# Side-chain substitutions in a nanobody against a Fur family regulator

The helical surface of a Fur family transcriptional regulator from Alicyclobacillus poses a mixed chemical problem: leucines lie close to glutamines, arginines and acidic residues. A binder must cover the hydrocarbon while giving nearby polar groups either partners or access to water. The binder examined here is a nanobody. No measured data enter this account; all structures and effects are predicted.

Target sequence (possibly a single domain): MDELLQRLRSEGFRMTQERLALLQQFRDIGRIVTPAEMHQIAQERGVSVGLTTVYRLFEALTKVGATVPFLVDGTIYYTFCDADHHHHVICMRCHRLTEVRGCPTYDGLPANWEVQGHRVDWFGVCPECQTDMQQAH

Starting nanobody: EVQLVESGGGLVQAGGSLRLSCAASGSIFSILGMGWYRQAPGKQRVVVASITDGGDTLYSNSVKGRFTISRDNAKNTVYLQMNSLKPEDTAVYYCWLMDLRLRSYWGQGTQVTVSS

A model of the two together, with the target as the first chain:
Amino acid sequence: MDELLQRLRSEGFRMTQERLALLQQFRDIGRIVTPAEMHQIAQERGVSVGLTTVYRLFEALTKVGATVPFLVDGTIYYTFCDADHHHHVICMRCHRLTEVRGCPTYDGLPANWEVQGHRVDWFGVCPECQTDMQQAH
Amino acid sequence: EVQLVESGGGLVQAGGSLRLSCAASGSIFSILGMGWYRQAPGKQRVVVASITDGGDTLYSNSVKGRFTISRDNAKNTVYLQMNSLKPEDTAVYYCWLMDLRLRSYWGQGTQVTVSS
Repeated sequence: MDELLQRLRSEGFRMTQERLALLQQFRDIGRIVTPAEMHQIAQERGVSVGLTTVYRLFEALTKVGATVPFLVDGTIYYTFCDADHHHHVICMRCHRLTEVRGCPTYDGLPANWEVQGHRVDWFGVCPECQTDMQQAH
Repeated sequence: EVQLVESGGGLVQAGGSLRLSCAASGSIFSILGMGWYRQAPGKQRVVVASITDGGDTLYSNSVKGRFTISRDNAKNTVYLQMNSLKPEDTAVYYCWLMDLRLRSYWGQGTQVTVSS
């Protein structure tokens, strides 16, 4: 049974054609974004929605765990997180995001906890930004 | 594992029409929506039209009035009727599907070329 949309509906989320188009953009964008950046990128890609629609989408997705906010250089960013992929490598220069499969093991967890989830993100500089910082000539 | 198979692309003269179709098969969770996107050479992929499971439609401004999206829920198939085609419509057209787990699936694309 598909629990994610059911949880969204229980939080008052209704799927409209605008929200479907915005979800597609956010799901497939491949980088971290602020709400303002998502709004701008969506309009550039043919999705004409208001900024309030972006905020409401992010609020609903946050309530159901399909996105989490995180801080980069004092600014709060978002990316789509499905339940099976909580790990990302994020470029601190261009904000490109890559999913990382597999969970690291941790030896330091307290004994006797019922662990219900984890989140691991890595931050660095992507190969493209490394190349752009270096002169070929 | 969802497979999307597009058909109906090709070469057409400006002012002409084409009808694209896309059938979804495989291990499909319930479909939240389907749509058509296009990517011209050197440009990013952009939405052309989308349709929700309830039948609500969205069109990009560049195709409004010329293109019509529809779906056959019994066949898990989405169609794009493209009329009054312009050279600017030349692109690879991709079928897209989102399921109720918010997973995105893409077809391999079909070329549409509109000659002047």

Numbering is sequential along each chain and follows no antibody scheme. All substitutions are in the nanobody. Each step modifies the template, the best design so far, and is compared with it.

## Ile51 to Thr

Ile51, in CDR2, grazes target Leu20. With Thr installed, the nanobody is predicted to be an inferior binder. No reliable complex emerges. So marginal a contact hardly explains the loss, and the isoleucine may instead support its own loop.

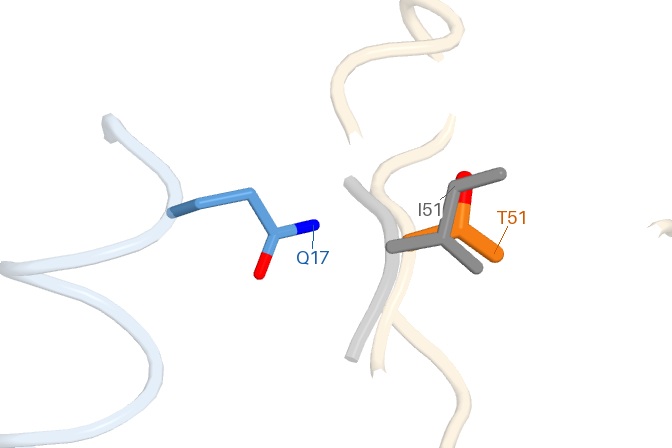
Ile51 to Thr near target Gln17, with the old side chain gray, the new one orange and target residues blue. Dashes in these pictures mark polar contacts in a single prediction; only those that persist from model to model count as bonds in the text.

## Leu58 to Phe

Leu58, in CDR2, rests against target Gln17 and Glu18. The modelled binding of the Phe variant is far weaker than the template's. Its position on the target is uncertain; a rigid ring probably fits poorly where the smaller leucine sits.

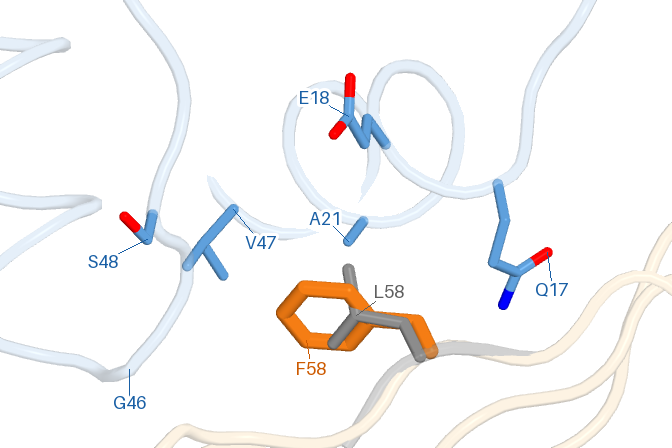
Leu58 to Phe among target Gln17, Glu18, Ala21 and Val47.

## Gly33 to Pro

Gly33, in CDR1, only brushes target Leu20. Proline here is predicted to reduce affinity sharply, and leaves no dependable binding geometry. It adds bulk and restricts the backbone, either of which could disturb the loop.

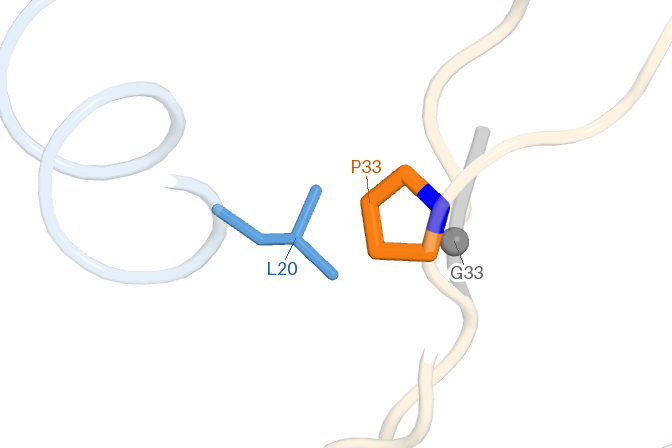
Gly33 to Pro beside target Leu20, overlaid on the template's pose.

## Arg103 to Asp

Arg103, in CDR3, makes glancing contact with target Arg27. With Asp in its place, the model gives a poorer binder and no trustworthy arrangement of the complex. Although an acid might seem to suit Arg27, the target's neighbouring Asp28 could disfavour the charge reversal.

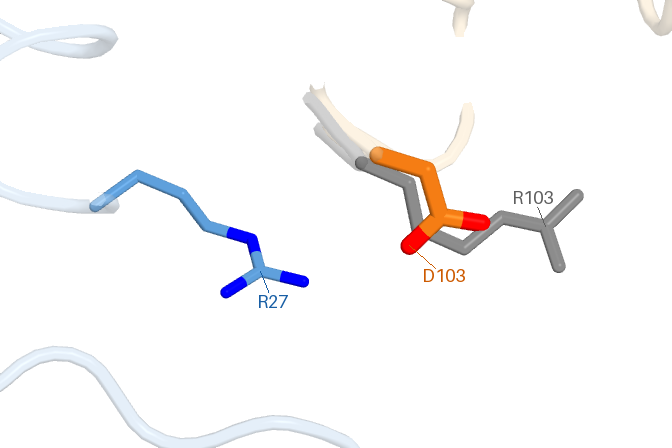
Arg103 to Asp near target Arg27.

## Leu32 to Asn

Leu32, in CDR1, lies against target Leu5, Met15 and Leu20. Predicted binding of the Asn variant is much weaker, and it cannot be placed with confidence. An amide among these nonpolar side chains would probably give up water without gaining hydrogen bonds.

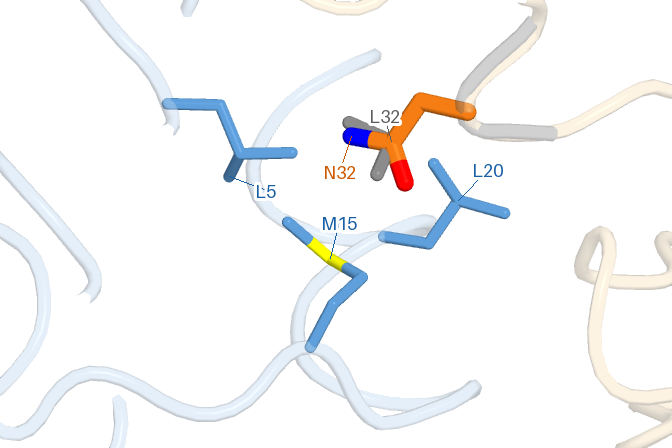
Leu32 to Asn, overlaid on the template's pose, with target Leu5, Met15 and Leu20.

## Phe29 to Asn

Phe29, in CDR1, has no persistent contact with the target. Replacing it with Asn is expected to reduce affinity. Asn29 likewise stays clear, but contacts shift elsewhere. Binder Met98 reaches target Gln24 and binder Trp106 hydrogen-bonds to target Asp28, while binder Thr52 and Asp56 lose target Leu20 and Gln17, respectively. The ring may help to organise the binding loops.

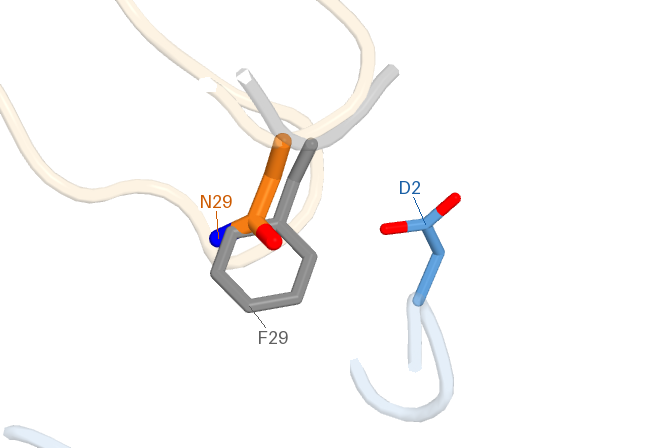
Phe29 to Asn, shown with target Asp2.

## Leu102 to Gly

Leu102, in CDR3, nestles against target Leu4, Leu23 and Phe80, and its backbone hydrogen-bonds to target Arg27. With Gly installed, the nanobody is predicted to be a greatly inferior binder. No convincing complex forms, presumably because the hydrophobic pocket is left empty and the loop becomes more flexible.

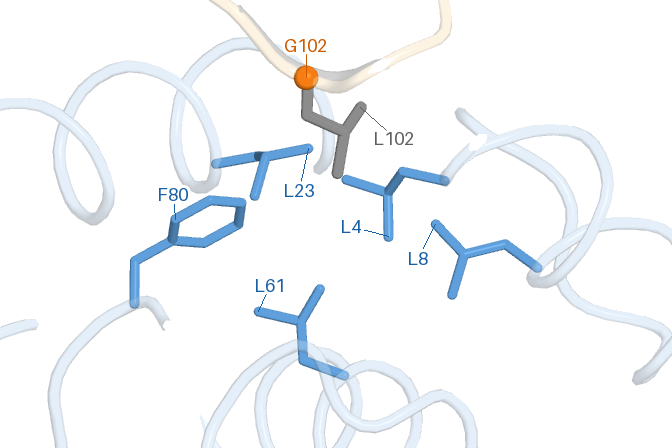
Leu102 to Gly among target Leu4, Leu8, Leu23 and Phe80.

## Asp56 to Gln

Asp56, in CDR2, leans on target Gln17. The Gln variant's computed binding is stronger, and it becomes the template. Gln56 keeps the contact, and binder Trp106 gains a hydrogen bond to target Asp28. Removing a negative charge in the vicinity of target Glu18 may help, though the contacts do not establish this.

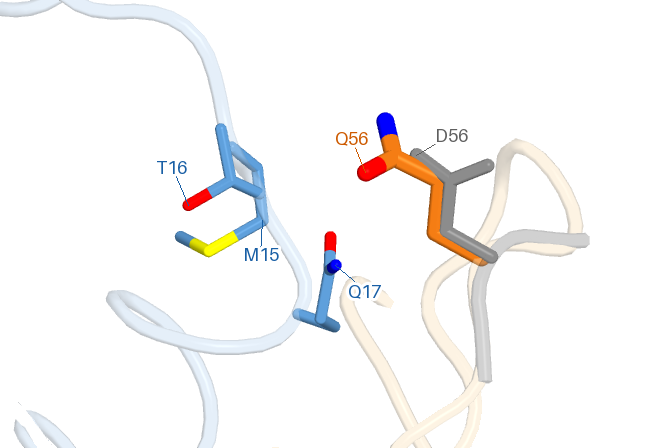
Asp56 to Gln beside target Met15, Thr16 and Gln17.

## Met98 to Ile

Met98, in CDR3, lies along target Leu23 and Arg27. Isoleucine is predicted to lower affinity greatly, with no well-defined complex. Both residues are hydrophobic, so shape is the likely cause: the shorter, β-branched isoleucine cannot follow methionine's flexible path.

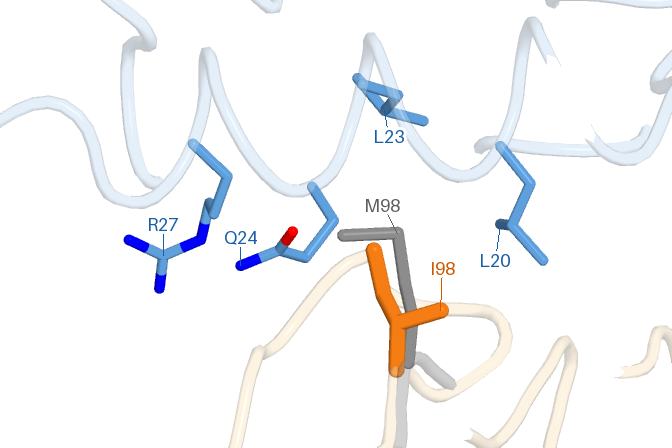
Met98 to Ile facing target Leu20, Leu23, Gln24 and Arg27.

## Ser104 to Val

Ser104, in CDR3, hydrogen-bonds to target Asp28. With Val installed, the model gives a roughly equivalent binder, and the template keeps Ser. Val104 packs against target Gln24 and Arg27, while binder Met98 exchanges Arg27 for Gln24. The new packing seems to offset the lost hydrogen bond.

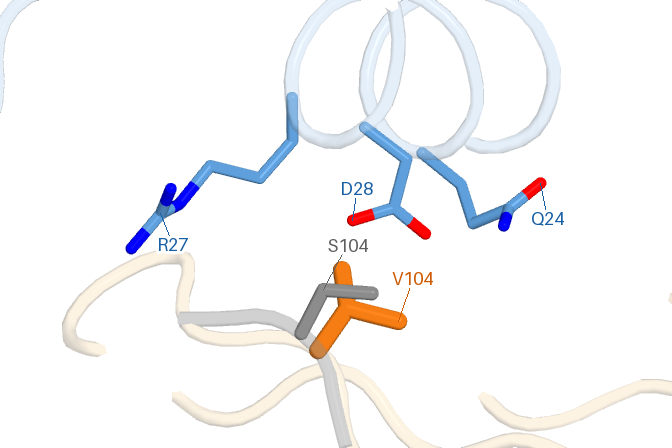
Ser104 to Val near target Gln24, Arg27 and Asp28.

## Leu100 to Asp

Leu100, in CDR3, contacts target Leu5. Modelled binding of the Asp variant is stronger than the template's, and the substitution is carried forward. Asp100 touches target Glu3 and Leu5, with a backbone-to-backbone hydrogen bond to the latter. That bond may contribute, but the starting design also has it and Glu3 brings a like charge close, so the contacts leave the gain largely unexplained.

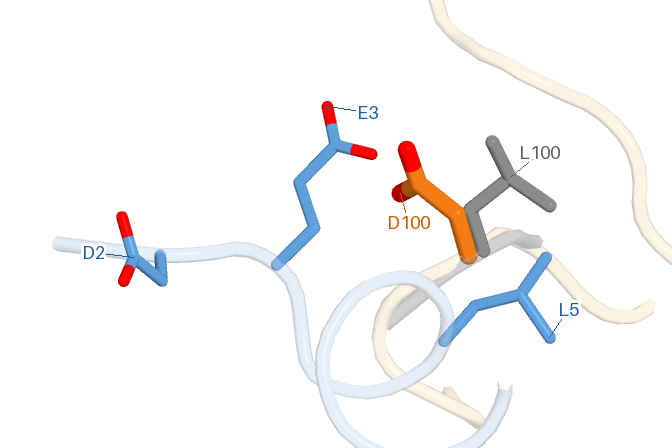
Leu100 to Asp beside target Asp2, Glu3 and Leu5.

## Leu32 to Tyr, Gly33 to Leu and Gln56 to His

Leu32 covers target Leu5, Met15 and Leu20, Gly33 skims Leu20, and Gln56 both touches target Gln17 and hydrogen-bonds to its backbone. Together, the substitutions are predicted to reduce affinity severely. The complex is unresolved. Crowding around Leu20 is plausible, but no single change can be blamed.

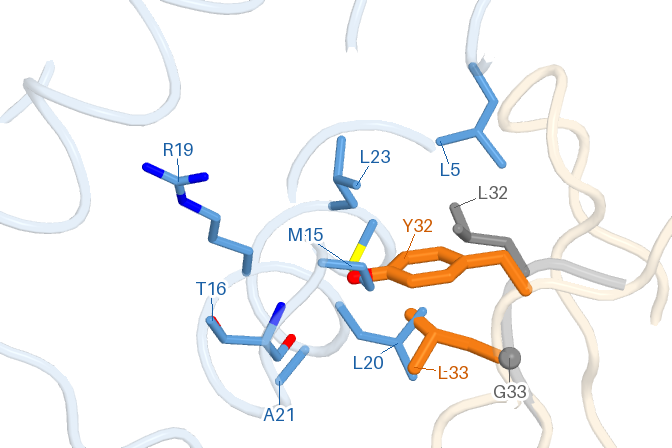
Leu32 to Tyr and Gly33 to Leu, overlaid on the template's pose, near target Leu5, Met15 and Leu20.

## Met34 to Phe, Leu102 to Asn and Ser104 to Asp

Met34, in CDR1, scarcely reaches target Leu20; Leu102 occupies its pocket, and Ser104 bonds to target Asp28. With all three replaced, the predicted binder is far inferior and has no settled placement. An amide in the nonpolar pocket and an acid beside Asp28 are both suspect, although their effects cannot be separated from that of Phe34.

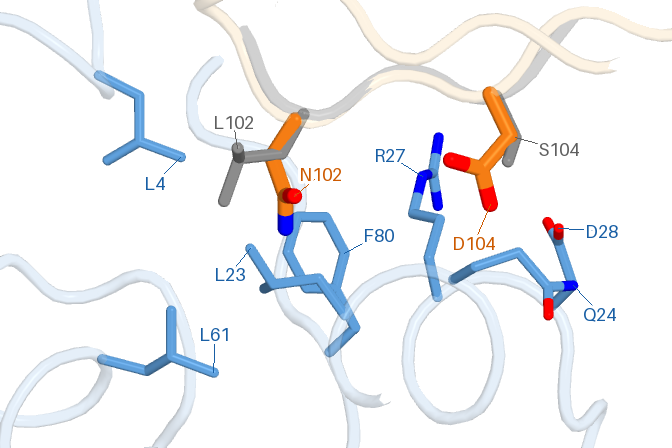
Leu102 to Asn and Ser104 to Asp, overlaid on the template's pose, with target Leu4, Leu23, Asp28 and Phe80.

## Ile51 to Glu, Thr52 to Leu and Gln56 to Leu

Within CDR2, Ile51 grazes target Leu20, Thr52 meets target Met15, Thr16, Gln17 and Leu20, and Gln56 engages Gln17. This variant's computed binding is much weaker, without a credible complex. A buried charge at 51, crowding at 52 or the lost hydrogen bond at 56 could each contribute.

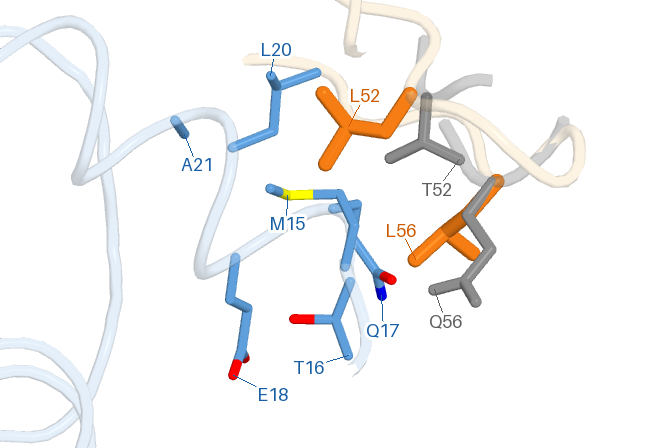
Thr52 to Leu and Gln56 to Leu, overlaid on the template's pose, near target Met15, Thr16, Gln17 and Leu20.

## Ser104 to Asn

Ser104 still hydrogen-bonds to target Asp28. Asparagine is predicted roughly to preserve affinity, so the template stands. Asn104 keeps that bond, adds another to the backbone of target Gln24 and touches target Arg27. Losses elsewhere may cancel these gains: binder Arg103 gives up a salt bridge to target Asp84, and binder Trp106 releases Asp28.

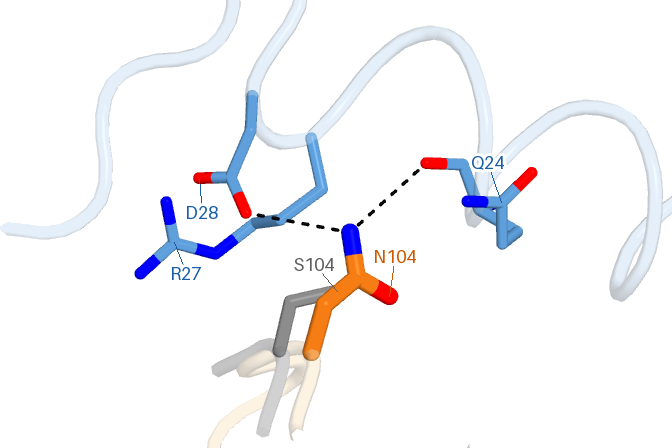
Ser104 to Asn with target Gln24, Arg27 and Asp28.

## Gln56 to Asn, Leu102 to Phe and Ser104 to Asn

Gln56 engages target Gln17, Leu102 sits against target Leu4, Leu23 and Phe80, and Ser104 bonds to target Asp28. With these substitutions installed, the nanobody is predicted to be a superior binder, and it becomes the template.

Phe102 contacts target Leu4, Leu5, Leu8 and Phe80, leaving Leu23 but keeping the backbone bond to Arg27. Asn104 hydrogen-bonds to Asp28 and the Gln24 backbone, while Asn56 touches Gln17 without a hydrogen bond. Elsewhere, binder Leu58 gains target Glu18 and Ala21, and binder Asp100 loses Leu5. Fuller occupation of the pocket is a plausible reason, since Asn104 alone makes little difference, but neither Phe102 nor Asn56 is tested in isolation.

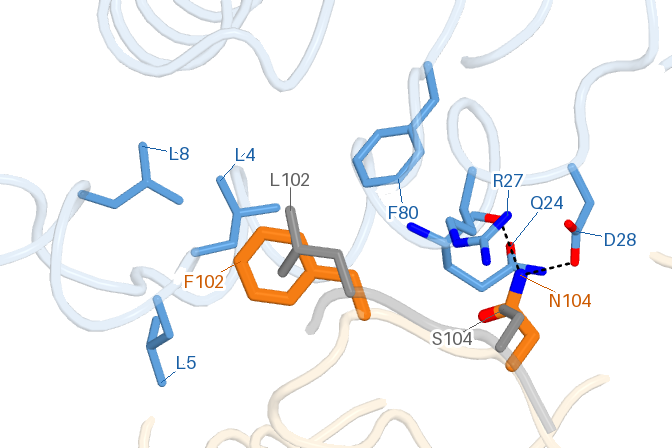
Leu102 to Phe and Ser104 to Asn with target Leu4, Leu5, Leu8, Gln24, Asp28 and Phe80.

## The resulting design

The best design carries Asn56, Asp100, Phe102 and Asn104. It is predicted to bind far better than the starting nanobody, although its modelled interface is only moderately certain.

Final nanobody: EVQLVESGGGLVQAGGSLRLSCAASGSIFSILGMGWYRQAPGKQRVVVASITDGGNTLYSNSVKGRFTISRDNAKNTVYLQMNSLKPEDTAVYYCWLMDDRFRNYWGQGTQVTVSS

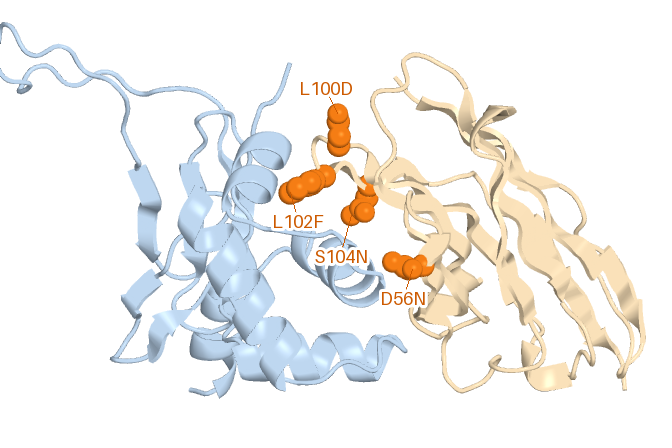
The whole final complex, with the target pale blue, the nanobody pale orange and side chains that differ from the start as orange spheres.

## What this target wants from a binder

The predictions favour a closely fitted hydrophobic centre: a large nonpolar side chain at binder position 102 against target Leu4 and Phe80, leucine at 32 against target Leu5, and flexible methionine at 98 against target Leu23. Around it, they favour leucine at 58 and a neutral amide at 56, both beside target Gln17, and aspartate over leucine at 100. Position 104 accepts Ser, Val or Asn.

Other contacts persist without being tested by substitution. Binder Tyr37, Trp96 and Trp106 meet target Gln24, while binder Gln44, Val46 and Val47 hold the segment from target Arg45 to Val47.

The predictions argue against emptying the pocket at 102, making 32 polar, or introducing β-branching at 98, an aromatic ring at 58 or proline at 33. They also favour retaining Phe29, Ile51 and Arg103, which appear to matter despite little direct contact in the starting design.